# Substitutions in a minibinder against a Bacteroidia nucleotidyl transferase domain protein

The target is a polymerase nucleotidyl transferase domain-containing protein from Bacteroidia.

Target sequence: MDKSEILQAIKTTAKQIMPSGTRVILFGSQARGDAREDSDWDILILLNKEKLDNSDHDNYSYPLFELGWNINAQIHPMLYTTKDWLKRKFSILYKNVEQEGIELC

Starting minibinder: SNEEIKKLKKLFRKFMRSDGRSSRPFVKELIESIKEILEGDNAESKKKALAILKVLLKILRHKSHYNEFEAIQDILAAQ

All structures and binding effects described here were predicted by computer, and none was measured in a laboratory.

Trial 1. R13Q changed an arginine in the binder's first helix that lay against target Y62. Computed binding went down relative to the starting design, which remained the incumbent, or best design so far. The glutamine still touched Y62, so the contacts did not explain the drop, though the loss of a positive charge near target D58 may have mattered.

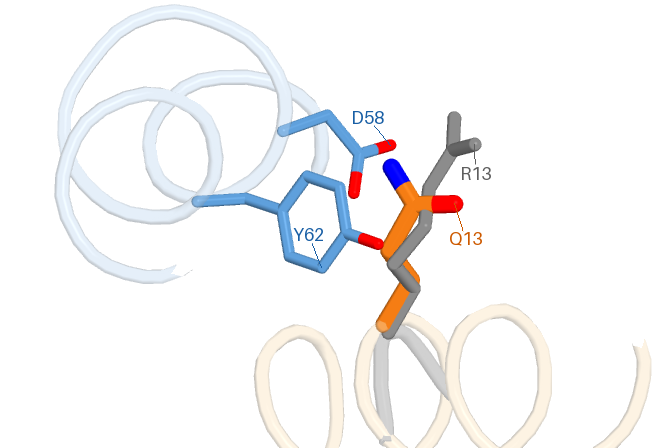
R13Q beside target D58 and Y62, with the old side chain in gray, the new one in orange and target residues in blue. Dashes in these pictures mark polar contacts in a single prediction; the discussion ignores those that don't recur across predictions.

Trial 2. K9N replaced a first-helix lysine that formed a salt bridge with target E66 and rested on target W69. The predicted effect was strongly negative, and the binder could no longer be placed reliably on the target. Lysine offers a long hydrocarbon stem for an aromatic ring and a charged tip for an acid. Short, neutral asparagine could probably fill neither role.

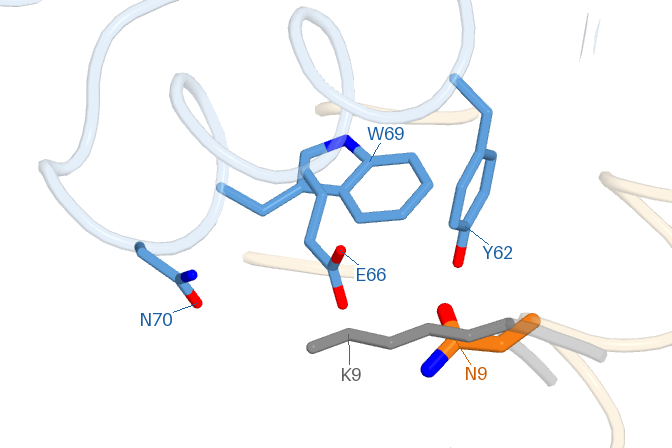
Close-up of K9N with target Y62, E66, W69 and N70.

Trial 3. I52P+V55I altered the binder's third helix, where I52 touched target W69 and V55 touched target F65. The pair was computed to be unfavorable and was discarded. P52 contacted both rings, and I55 reached target D40, F65, Q74, I75 and H76, but binder F12 lost target Y62 and binder M16 lost target H57. Proline cannot donate a helical backbone hydrogen bond and may have strained the helix, although neither substitution was tested alone.

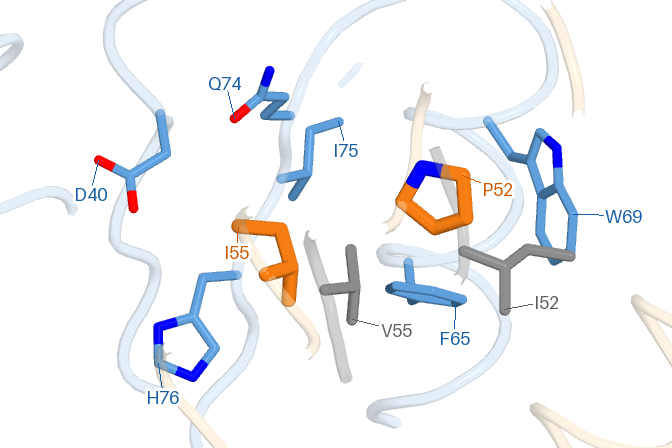
I52P+V55I shown with target D40, F65, W69, Q74, I75 and H76.

Trial 4. F12H+R17Q changed two residues of the first helix: F12 nestled among target Y62, F65 and W69, and R17 made a salt bridge with target D58. The result was a far poorer predicted binder, with no dependable bound arrangement. A more polar ring in an aromatic patch and the removal of a charge pair could each have hurt, and the trial could not separate them.

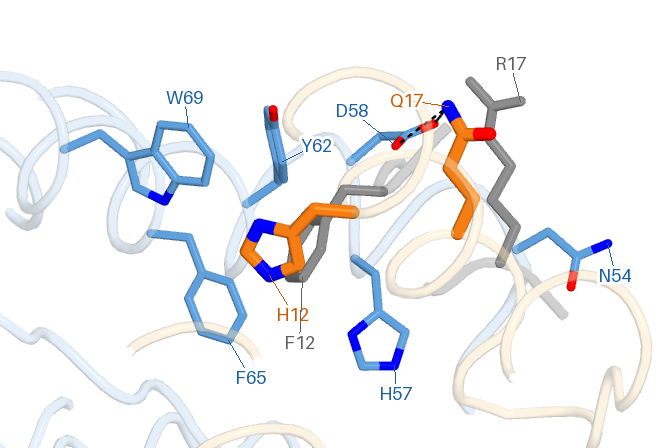
F12H+R17Q shown with target N54, H57, D58, Y62, F65 and W69.

Trial 5. F12I+R13M replaced the same phenylalanine along with the neighboring arginine on target Y62. Computed binding fell sharply, and the binder's position again became uncertain. Isoleucine is hydrophobic but lacks a flat face, so the target's rings may favor an aromatic partner in particular. Because R13 changed too, that remained an inference.

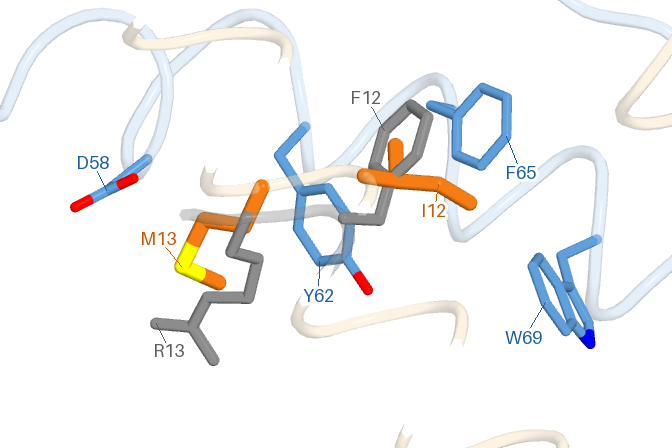
Close-up of F12I+R13M with target D58, Y62, F65 and W69.

Trial 6. A51M lengthened a third-helix residue that only grazed target W69. It was predicted to boost binding, and this design became the incumbent. M51 lay against target W69 and N72 and made a hydrogen bond to Q74 involving the backbone, while binder K48 gained one to the backbone of W69. The flexible methionine likely filled space between the end of the target helix and the following loop that alanine had left empty.

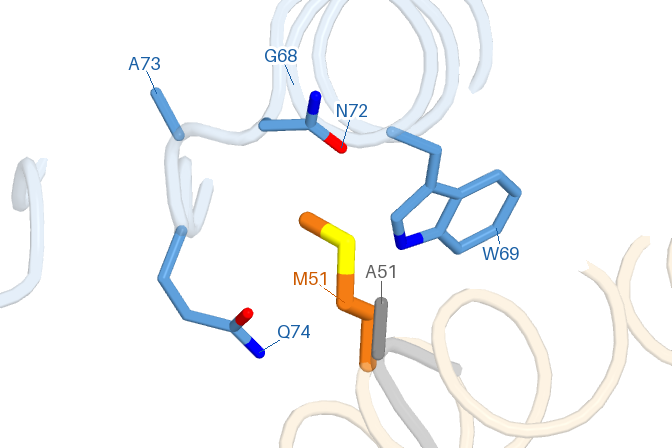
A51M among target G68, W69, N72, A73 and Q74.

Trial 7. K9I, made on the A51M design, returned to the lysine that bridged to target E66 and leaned on W69. The substitution was predicted to diminish binding and was dropped. I9 touched target Y62 and W69, but the E66 salt bridge disappeared, as did binder K48's hydrogen bond to W69. New contacts elsewhere, including a bridge from binder R13 to target D58, did not compensate. Together with the steeper fall for asparagine, this suggested that hydrophobic packing supplies part of the lysine's value and charge supplies more on top.

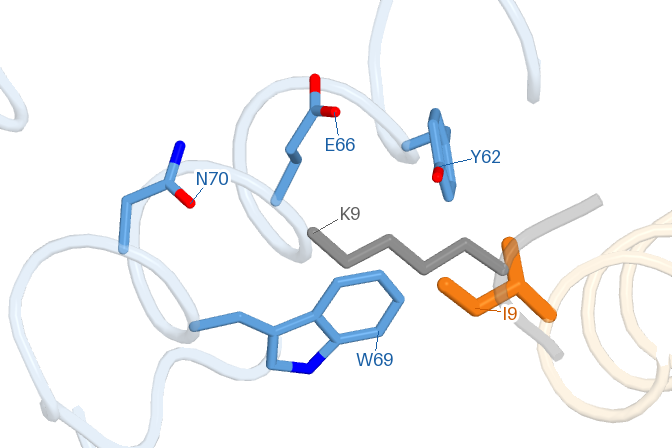
K9I beside target Y62, E66, W69 and N70.

Trial 8. S45A+H62R changed two third-helix residues, neither in steady contact with the target. Computed binding was essentially unchanged, so the incumbent stayed. A45 made no lasting contact, while R62 reached M78 on a target strand and binder R13 paired with target D58. These additions were apparently worth little.

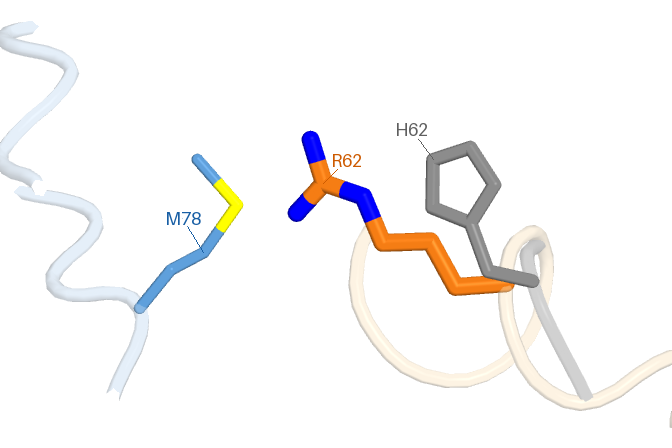
The H62R substitution next to target M78.

Trial 9. R13Q again replaced the arginine on target Y62, this time with M51 present. The predicted effect was neutral, and the substitution was not kept. Q13 held on to Y62, just as in trial 1, where the same change had been unfavorable. Perhaps the extra packing from M51 made the arginine less important, but the contacts at position 13 did not account for the difference.

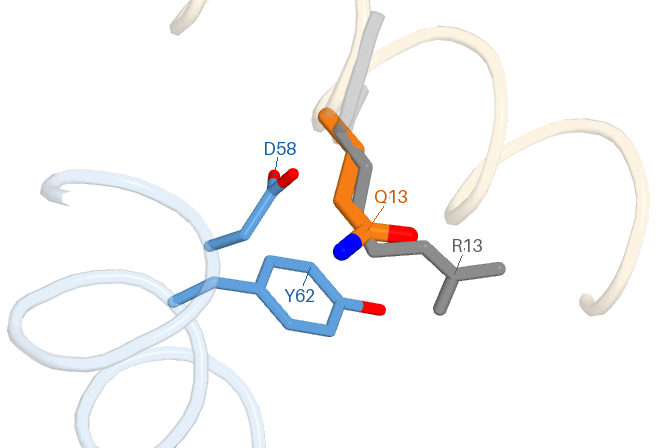
Close-up of R13Q with target D58 and Y62.

Trial 10. H62R was tried alone, replacing the binder histidine that had no steady partner. The variant was neither a better nor a poorer predicted binder, and the incumbent held. Arginine once more lay on target M78. The agreement with trial 8 suggested that this contact added little and that S45A had not been masking a gain.

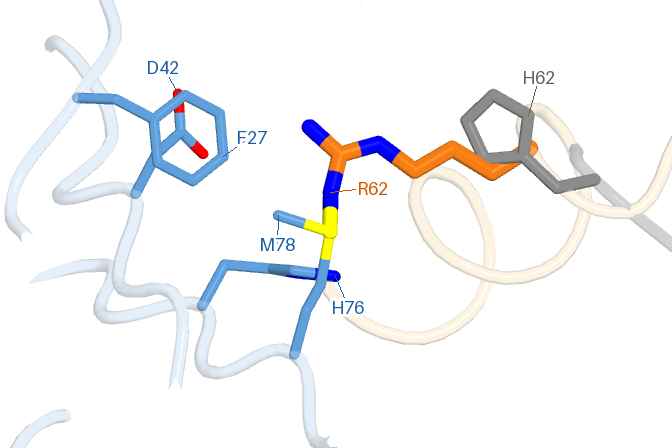
H62R shown with target F27, D42, H76 and M78.

Trial 11. I52V+V55F trimmed the binder residue on target W69 and enlarged the one on target F65. Computed binding went up, and the new incumbent carried both substitutions along with A51M. V52 kept W69, while F55 spanned from F65 on the target helix to H76, P77 and M78 on the strand. In the first helix, I5 gained W69 and R13 bridged to D58, although F12 lost Y62 and W69 and M16 lost H57. A ring linking helix and strand was a plausible source of the gain, but the smaller residue at 52 may have shared in it.

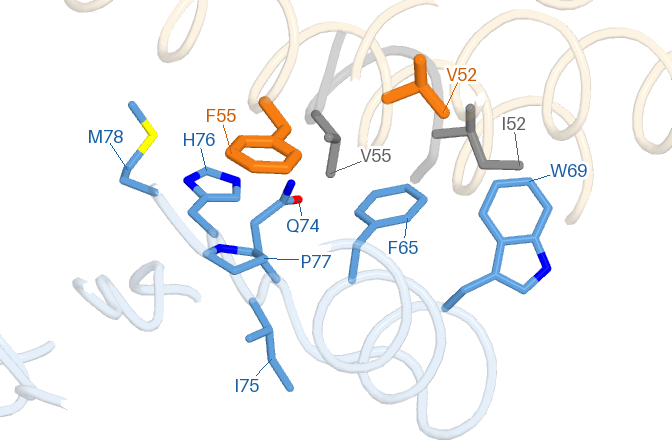
I52V+V55F with target F65, W69, Q74, I75, H76, P77 and M78.

Trial 12. K54R+F55L changed the third-helix lysine lying on target Q74 and H76, and the new phenylalanine touching F65, H76, P77 and M78. The predicted effect was negative, and the pair was set aside. R54 retained only Q74, and L55 touched F65, Q74 and H76 without reaching P77 or M78. Hydrogen bonds from binder K58 to target H76 and from binder D19 to target H57 also vanished. Weaker coverage of the strand was a likely cause, though this trial alone could not assign it to one substitution.

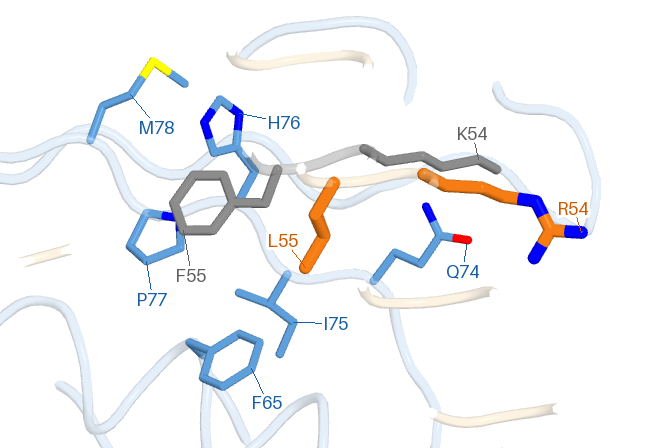
K54R+F55L with target F65, Q74, I75, H76, P77 and M78.

Trial 13. F55L+K63D combined the same replacement of F55 with a charge reversal in the third helix, where K63 hydrogen-bonded to the backbone of target L79 and rested on Y80. This was a poorer predicted binder than the incumbent. L55 again fell short of P77 and M78, and D63 made no steady contact. Aspartate is short and cannot normally donate a hydrogen bond, but its cost could not be separated from that of the leucine.

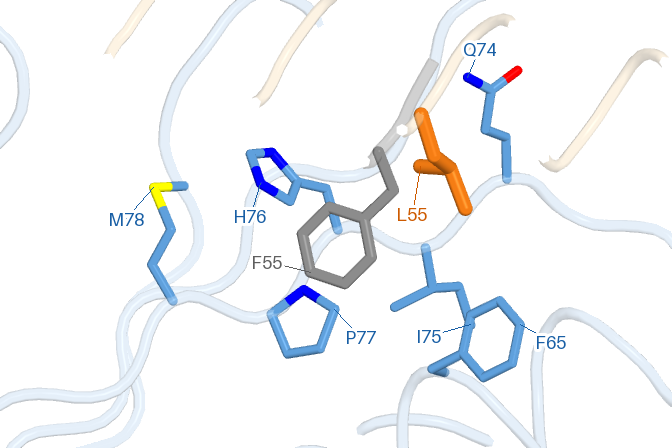
The F55L substitution with target F65, Q74, I75, H76, P77 and M78.

Trial 14. K7R+K47Q replaced one lysine in the first helix and one in the third, both without steady target contacts. Computed binding hardly moved, and neither was carried forward. R7 stayed clear of the target and Q47 only brushed target N72, as expected for positions outside the main interface.

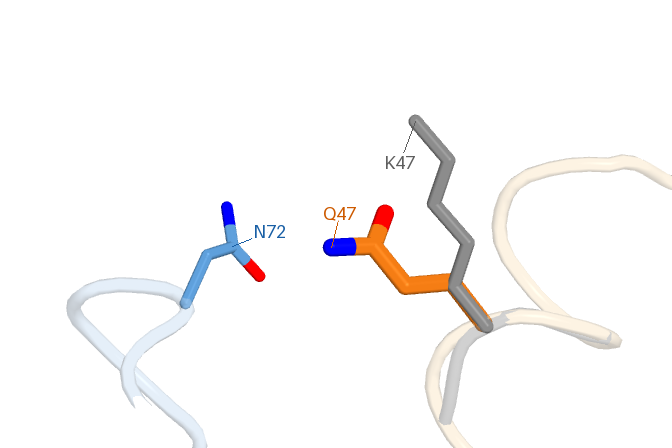
The K47Q substitution near target N72.

Trial 15. F55L alone exchanged the ring that linked target F65 to H76, P77 and M78. It was computed to be unfavorable, so phenylalanine stayed. As in both paired trials, leucine gained Q74 but lost P77 and M78, and the hydrogen bonds from binder K58 and D19 disappeared. This substitution was therefore enough to lower predicted binding by itself. The broader ring probably both covered the strand and held the binder in a position that allowed those polar contacts.

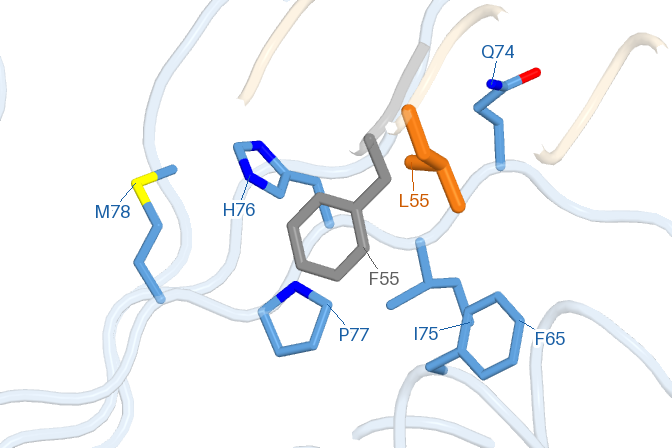
F55L among target F65, Q74, I75, H76, P77 and M78.

Trial 16. I5M+R13Q changed the first-helix isoleucine on target W69 and the arginine that now both touched Y62 and bridged to D58. Predicted binding stayed about level, leaving the incumbent in place. M5 kept W69, though binder M51 lost it, and Q13 kept Y62 while hydrogen-bonding to D58. The new residues seemed to do much the same jobs as the old ones.

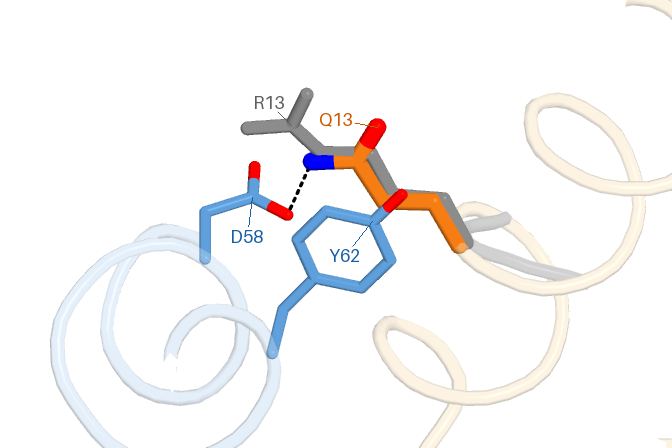
The R13Q substitution beside target D58 and Y62.

Trial 17. K54S shortened the binder lysine that lay along target Q74 and H76. It made no clear difference to computed binding and was not adopted. Serine scarcely reached either residue, and binder M51 slipped off target W69. The lysine's packing therefore appeared dispensable.

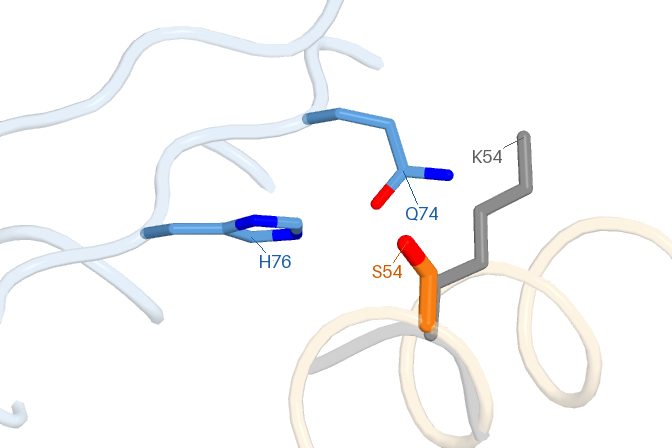
Close-up of K54S with target Q74 and H76.

The best design overall came from trial 11 and carried A51M+I52V+V55F. It was a far better predicted binder than the starting design, and its interface was modelled with confidence.

Final minibinder: SNEEIKKLKKLFRKFMRSDGRSSRPFVKELIESIKEILEGDNAESKKKALMVLKFLLKILRHKSHYNEFEAIQDILAAQ

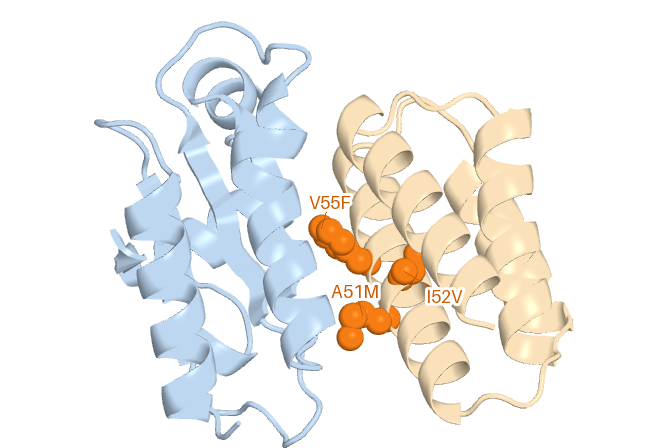
The whole final complex, with the target in pale blue, the binder in pale orange and side chains that differ from the start as orange spheres.

The predictions favored a binder that covers the target's aromatic helix face, Y62, F65 and W69, and extends onto the adjoining loop and strand. Binder position 51 did better with a long, flexible methionine reaching W69, N72 and Q74. Position 55 preferred phenylalanine to leucine for spanning F65 and H76 through M78, accompanied by valine at 52 on W69. Phenylalanine also looked the safest choice at 12, although it was only ever replaced alongside another residue.

Around this core, the modelled interface paired positive side chains with target acids. The best support was for lysine at binder position 9, which served both E66 and W69. Binder R13 and R17 met target D58, and binder K58 met target D40 and D42, though R17 was never changed alone and K58 was not changed at all. Glutamine could stand in at 13 once M51 was present, and the substitutions tried at 5, 7, 45, 47 and 62, like serine at 54, had little predicted effect.

The predictions argued against asparagine or isoleucine at 9 and leucine at 55. On the weaker evidence of paired substitutions, they also discouraged histidine or isoleucine at 12 and proline at 52. Extra contacts alone were no guarantee of better computed binding: the favored changes added well-fitting hydrophobic side chains while leaving the charge pairs intact.